# Nanobody mutations against DnaJ

The target is the bacterial molecular chaperone DnaJ, possibly a single domain of it.

Target sequence: MSEAKIAQFLALKEAHPQSEMPRWTLATTYAELGRHDEAIAEFQALISMKPDYCVAYLHMGSSLLEADRPEDAIEVLEQARQLAIDQSHTAPRQEAEMLLEQAREELE

Starting nanobody, numbered sequentially rather than by an antibody scheme: EVQLAESGGGLVEPGGSLRLSCAASGRLSDYFTVGWGRQAPGKQRELVATIFNTGKLNYVDSVKGRFTISRDNAKNTVYLQMNSLKPEDTAVYYCNARNLAGRSDEASSWGQGTQVTVSS

In silico complex, binder last:
């Protein structure tokens, strides 16, 4: 099921390289499977395509934490927090702040 | 992997100004950060100015108010305007681009550097 879904969306990504939807689906599916390095690569492409896509930074930060990269996660999550403030999105801001606290505790 | 080429270094008197340029072989917009680091004699290299892909700027305290980082995506070039230069700014300055998709070795690309010397 997950393997077929990944293959399907890899094909869509190749066919439509400027579309965010295949990359979003791949990134979130990889993260659900614990394949965080692959998820991070797709989230990196997404934020390059849409630098103001707050939710992509949040998920990327979460995957960086799961991949034991808390210093990188802090940098990404700080961008997510600032975007949420600039965009007046309370829930994403609170989530970013919670993940930042988690990341900082992992460094201690 | 992006190739980075710095230019604009030189010898200046204290209080002087220099503008560094960094030409990139690839699209700088594909990177999470682009920036400038410097390495003074006998010290470790440090990042001094950074642009995030969000447009946010970050500077170390020792250069705030004196250095300005900027980027021209059309020319695929990043700049560092250095004003009010001090002897402690003497270093080799390196351009940097960082992508988070790869391992840490592959996550950062550095140029070969340009020498900035501030002397009385």
């Amino acid at each position: 099921m997950s393997e077929a879904k990944i293959a399907q969306f890899l094909a869509l990504k190749e066919a439509h390289p400027q579309s965010e939807m295949p990359r979003w689906t791949l990134a979130t599916t990889y993260a659900e499977l614990g394949r965080h390095d692959e998820a991070i690569a797709e989230f990196q492409a997404l934020i390059s395509m849409k630098p103001d896509y707050c939710v992509a930074y949040l998920h990327m930060g979460s995957s960086l934490l799961e991949a034991d990269r808390p210093e990188d996660a802090i940098e990404v999550l700080e961008q997510a927090r600032q975007l949420a403030i600039d965009q007046s999105h309370t829930a994403p801001r609170q989530e970013a702040e919670m993940l930042l606290e988690q990341a900082r505790e992992e460094l201690e | 992997e992006v190739q980075l080429a710095e230019s604009g270094g030189g010898l200046v008197e204290p209080g002087g100004s220099l503008r560094l340029s960094c030409a990139a072989s690839g699209r700088l917009s594909d990177y999470f950060t682009v920036g400038w680091g410097r390495q003074a004699p006998g010290k470790q290299r440090e990042l001094v100015a950074t642009i995030f892909n969000t447009g946010k700027l970050n500077y170390v305290d020792s250069v705030k108010g004196r250095f300005t980082i900027s980027r021209d995506n059309a020319k695929n070039t990043v700049y560092l305007q250095m004003n009010s230069l001090k002897p402690e700014d003497t270093a080799v300055y390196y351009c940097n681009a960082r992508n988070l998709a790869g391992r840490s070795d592959e996550a950062s690309s550095w140029g070969q550097g340009t020498q900035v010397t501030v002397s009385s």

All structures and mutational effects described here come from computational prediction, and none has been measured.

Trial 1. N53M/L100W alters two loops of the starting nanobody. N53, in CDR2, hydrogen bonds to target Y57 and the backbone of target I47. L100, in CDR3, packs against target M60 and D72 while its backbone hydrogen bonds to target Q44 and R69. The pair is computed to be highly unfavorable, and no reliable binding mode emerges. Tryptophan may be too bulky for the leucine site, but neither mutation is isolated.

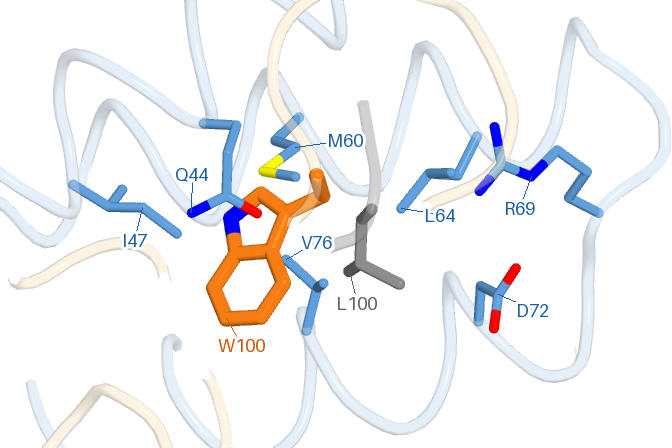
L100W near target Q44, M60, R69 and D72, with the old side chain in gray, the new one in orange and target residues in blue. The close-ups each come from a single predicted structure, whose polar contacts are dashed; some don't hold up in repeat predictions, and the text doesn't count them.

Trial 2. N53S/N99I shortens the asparagine that bonds to target I47 and Y57 and replaces the CDR3 asparagine lying against target Q44. The variant is expected to be a much weaker binder than the incumbent, still the starting design. Its placement is too uncertain to show new contacts, and either mutation could be responsible.

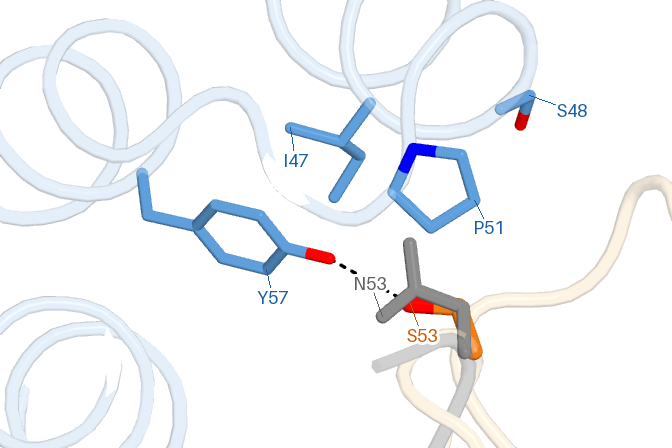
N53S with target I47, S48, P51 and Y57.

Trial 3. Y31R/L100I changes a CDR1 tyrosine that grazes target Q44 and S48, along with the leucine resting on target M60 and D72. The calculation strongly disfavors the combination and finds no dependable pose. Isoleucine branches closer to the backbone and may fit poorly, although the added arginine could also be the cause.

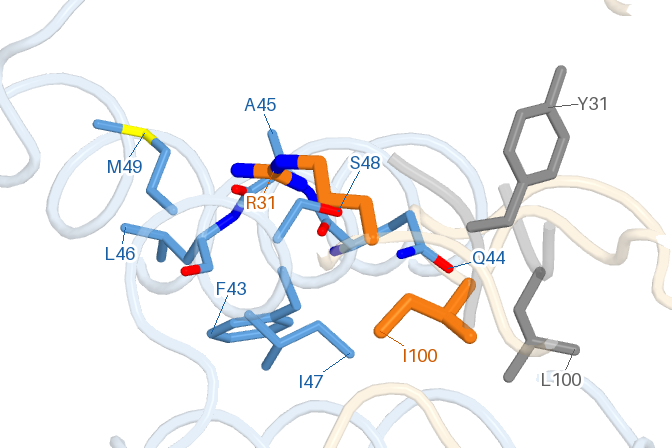
Y31R/L100I with target residues F43 through M49.

Trial 4. N53L alone removes the polar group that bonds to target Y57 and the I47 backbone. It is predicted to be beneficial, and the variant becomes the incumbent. L53 packs on target I47, and a backbone hydrogen bond to target S48 passes from binder D30 to S29. Nonpolar contact with I47 apparently outweighs the lost bonds, which suggests that the earlier methionine was either a poorer fit or undermined by L100W.

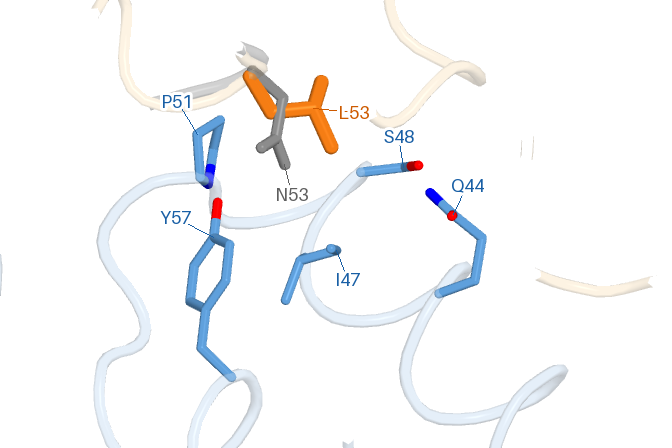
N53L with target Q44, I47, S48, P51 and Y57.

Trial 5. F52Q replaces the CDR2 phenylalanine that lies against target Q79. The mutation is expected to hurt severely. No trustworthy complex is obtained, but a flexible amide plausibly cannot supply the broad, flat surface that the ring presents to the target helix.

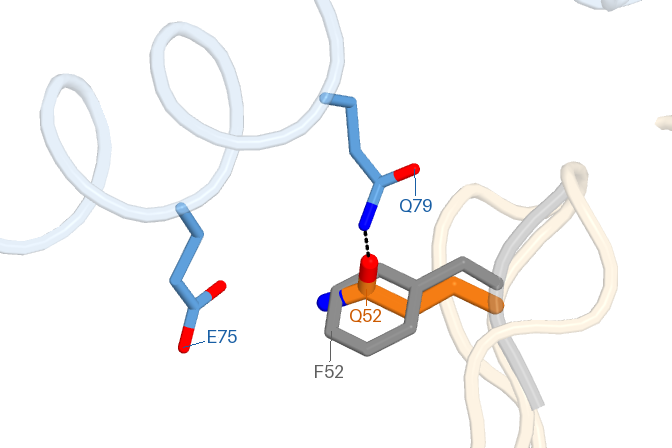
F52Q with target E75 and Q79.

Trial 6. S29P falls in CDR1, where the serine backbone hydrogen bonds to target S48. The result is computed to be much less favorable than the incumbent, with no well-defined pose. Proline lacks an amide hydrogen and restricts the backbone, so it may disturb the loop conformation that meets S48.

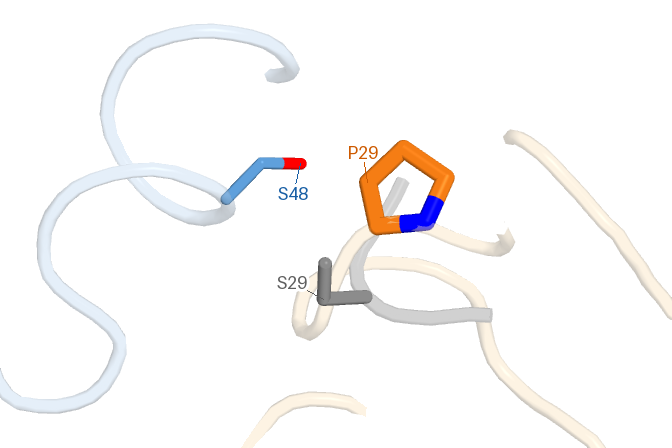
S29P with target S48.

Trial 7. F52E/R103G exchanges the ring on target Q79 for an acid and removes a CDR3 arginine that only brushes target D37. Together they are predicted to be strongly deleterious, and the binder cannot be placed reliably. Losing the ring may suffice, as in trial 5, and repulsion from target E75 could add to it. The effect of R103G is unresolved.

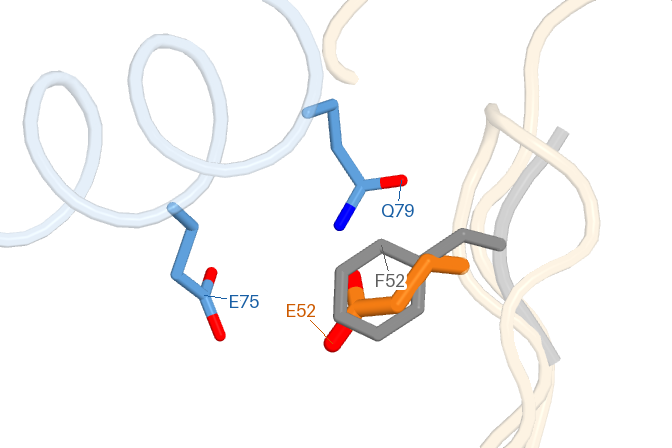
F52E with target E75 and Q79.

Trial 8. R98L acts on the CDR3 arginine that forms salt bridges with target D72 and E75. A far weaker binder is expected. The model settles on no credible arrangement, probably because leucine leaves these two carboxylates without their positive partner.

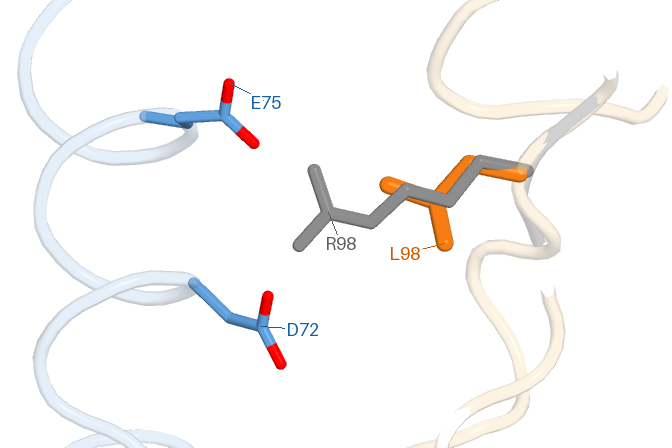
R98L with target D72 and E75.

Trial 9. L100R puts a long, charged side chain where leucine packs on target M60 and D72. It is heavily disfavored by the calculation, and the pose is indeterminate. Although an acid lies nearby, the site seems to need a compact nonpolar group, and burying a charge against methionine would be costly.

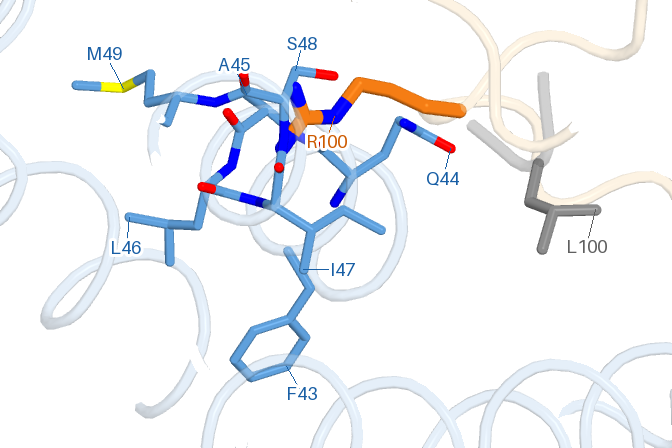
L100R with target residues F43 through M49.

Trial 10. L100K replaces the same leucine, whose backbone also bonds to target Q44 and R69. This mutation is predicted to be very deleterious. The nanobody adopts a different pose, in which K100 forms a salt bridge with target E32 and a backbone hydrogen bond to target W24. The relocation suggests that the original site accommodates lysine poorly, and the new contacts do not compensate.

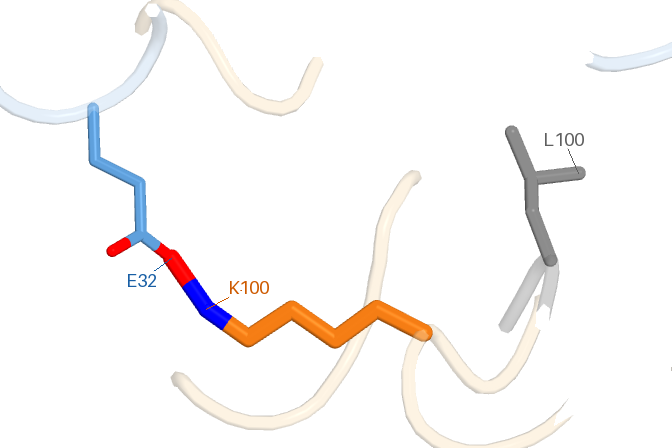
L100K with target E32.

Trial 11. T54P/R98K alters two interface residues. T54, in CDR2, packs on target Y57, Q79 and L83 and hydrogen bonds to Q79, while R98 pairs with target D72 and E75. The variant is expected to be a weaker binder, so the N53L design remains the incumbent. P54 preserves the packing but loses the hydrogen bond, and K98 retains both salt bridges. The missing bond may explain the decline, though proline's rigidity or lysine's different geometry could also contribute.

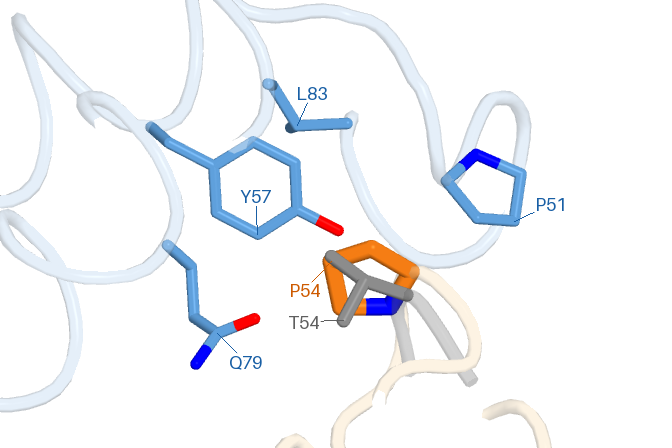
T54P with target P51, Y57, Q79 and L83.

Trial 12. K56T/G102L changes a CDR2 lysine in marginal contact with target Q79 and a CDR3 glycine whose backbone bonds to target R69. The pair is computed to be favorable and is carried forward. T56 hydrogen bonds to Q79, L102 keeps the backbone bond, and binder N99 no longer packs on target Q44. A shorter residue at 56 or a less flexible CDR3 might help, but the contacts do not settle which mutation matters.

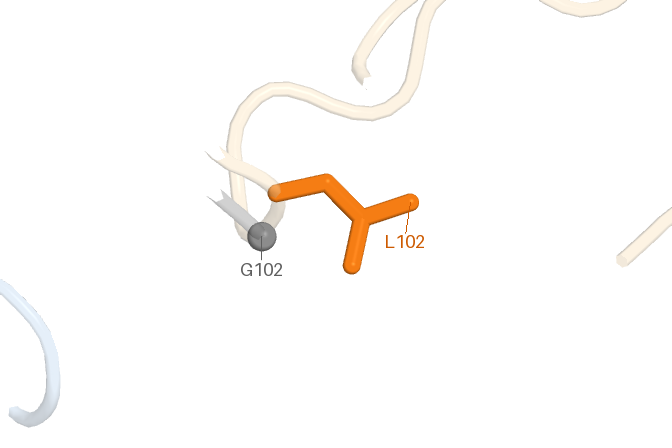
G102L, with no target residue close enough to be drawn.

Trial 13. F52Y/S104D adds a hydroxyl to the ring on target Q79 and replaces a CDR3 serine that hydrogen bonds to target D72. The calculation favors this variant, which becomes the incumbent. Y52 still packs on Q79 and now both packs on and hydrogen bonds to target E75, whereas D104 has no persistent target contact. Tyrosine is the likelier source of the gain, since it keeps the ring and adds a donor for the carboxylate, but it is not tested alone.

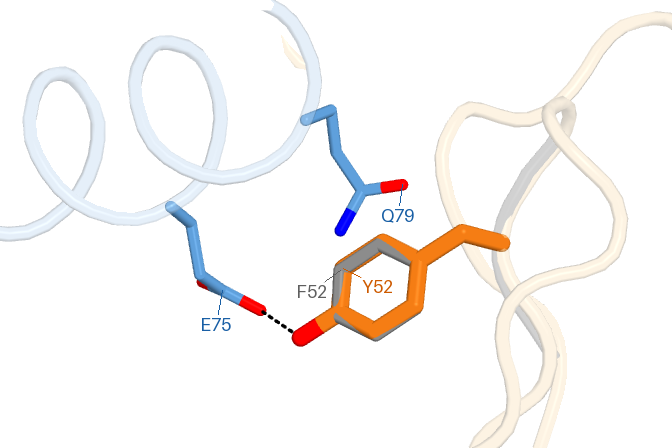
F52Y with target E75 and Q79.

Trial 14. Y52Q replaces the tyrosine spanning target E75 and Q79. It is expected to hurt substantially. The pose shifts, and Q52 packs on and hydrogen bonds to Q79 but loses E75. As phenylalanine is tolerated here and glutamine is disfavored in both backgrounds, the aromatic ring appears more important than hydrogen bonding alone.

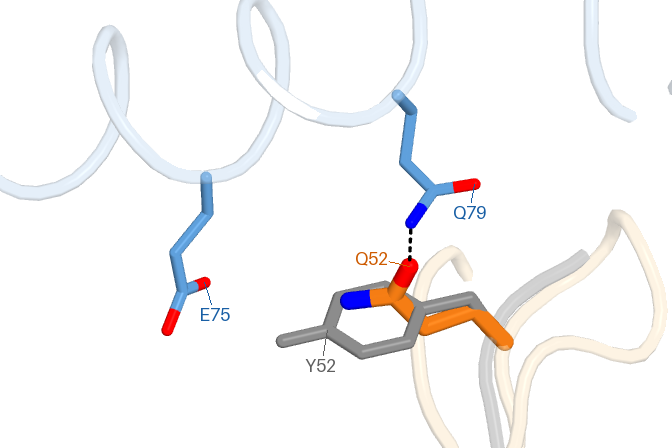
Y52Q with target E75 and Q79.

Trial 15. T54D introduces an acid where threonine bonds to target Q79 and packs on it, Y57 and L83. The calculation finds this markedly unfavorable. D54 makes only glancing contact with those residues and target P51, and binder F32 and T56 lose their interactions with Q79 as well. A carboxylate is probably hard to bury in this largely nonpolar patch, and it seems to loosen neighboring contacts.

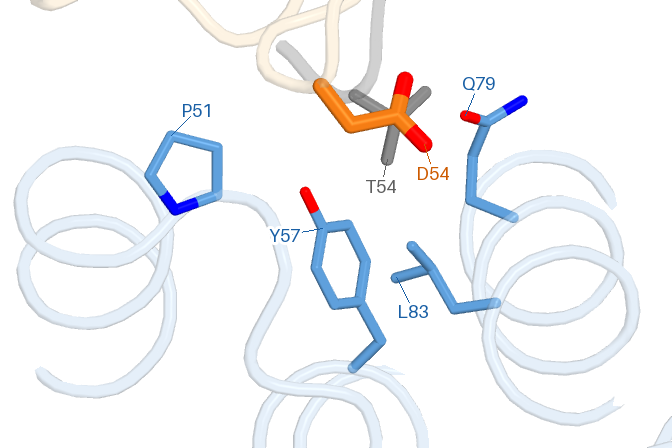
T54D with target P51, Y57, Q79 and L83.

Trial 16. T56V substitutes a methyl group for the hydroxyl that bonds to target Q79. The mutation is predicted to be neutral, and the incumbent is retained. V56 scarcely contacts Q79, which implies that this hydrogen bond contributes little and is unlikely to explain the gain in trial 12.

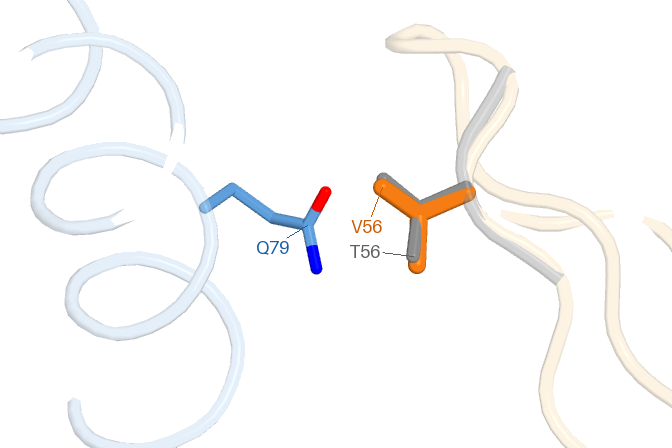
T56V with target Q79.

Trial 17. S29D/L100V changes a serine now only skimming target S48 and shortens the leucine on target M60 and D72. The variant is expected to be a much weaker binder. It docks differently, with V100 packing on target P92 and making a backbone hydrogen bond to target H89, while D29 has no lasting contact. Valine may underfill the original site, consistent with the other replacements of L100, but S29D cannot be excluded.

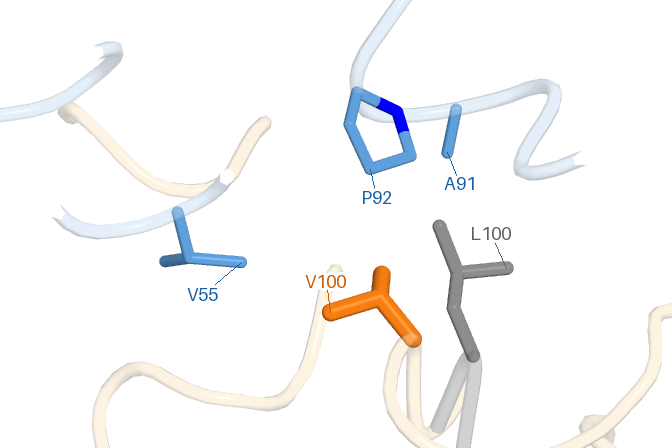
L100V with target V55, A91 and P92.

The best design overall is that of trial 13, which carries F52Y/N53L/K56T/G102L/S104D. Its interface is modelled with confidence, and it is expected to be a much stronger binder than the starting nanobody.

Final sequence: EVQLAESGGGLVEPGGSLRLSCAASGRLSDYFTVGWGRQAPGKQRELVATIYLTGTLNYVDSVKGRFTISRDNAKNTVYLQMNSLKPEDTAVYYCNARNLALRDDEASSWGQGTQVTVSS

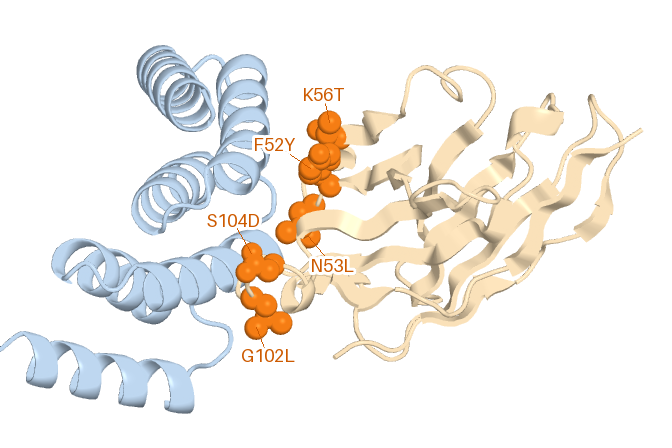
The final complex, with the target in pale blue, the binder in pale orange and side chains that differ from the start as orange spheres.

The predictions favor a binder that covers the target's helical surface with closely fitting nonpolar groups and pairs with its acids. In CDR2, position 52 needs an aromatic ring against target Q79, with tyrosine also reaching target E75. Leucine suits position 53, on target I47 and S48, and threonine suits 54, among target Y57, Q79 and L83. Position 56 accepts threonine or valine.

In CDR3, the calculations favor a positive charge at 98, where arginine retains its salt bridge to target E75 in the final model. They favor leucine at 100, with its side chain on target M60 and D72 and its backbone bonded to target Q44 and R69. Supporting contacts include binder F32 on target E75, V76 and Q79, the binder D30 backbone with target S48, and a salt bridge from binder R103 to target D37, although R103 also lies near the like-charged target R69.

The changes predicted to be most costly on their own are proline at 29, loss of the ring at 52, aspartate at 54, leucine at 98 and a positive charge at 100. Tryptophan, isoleucine and valine at 100 also look best avoided, though each is tested only alongside another mutation.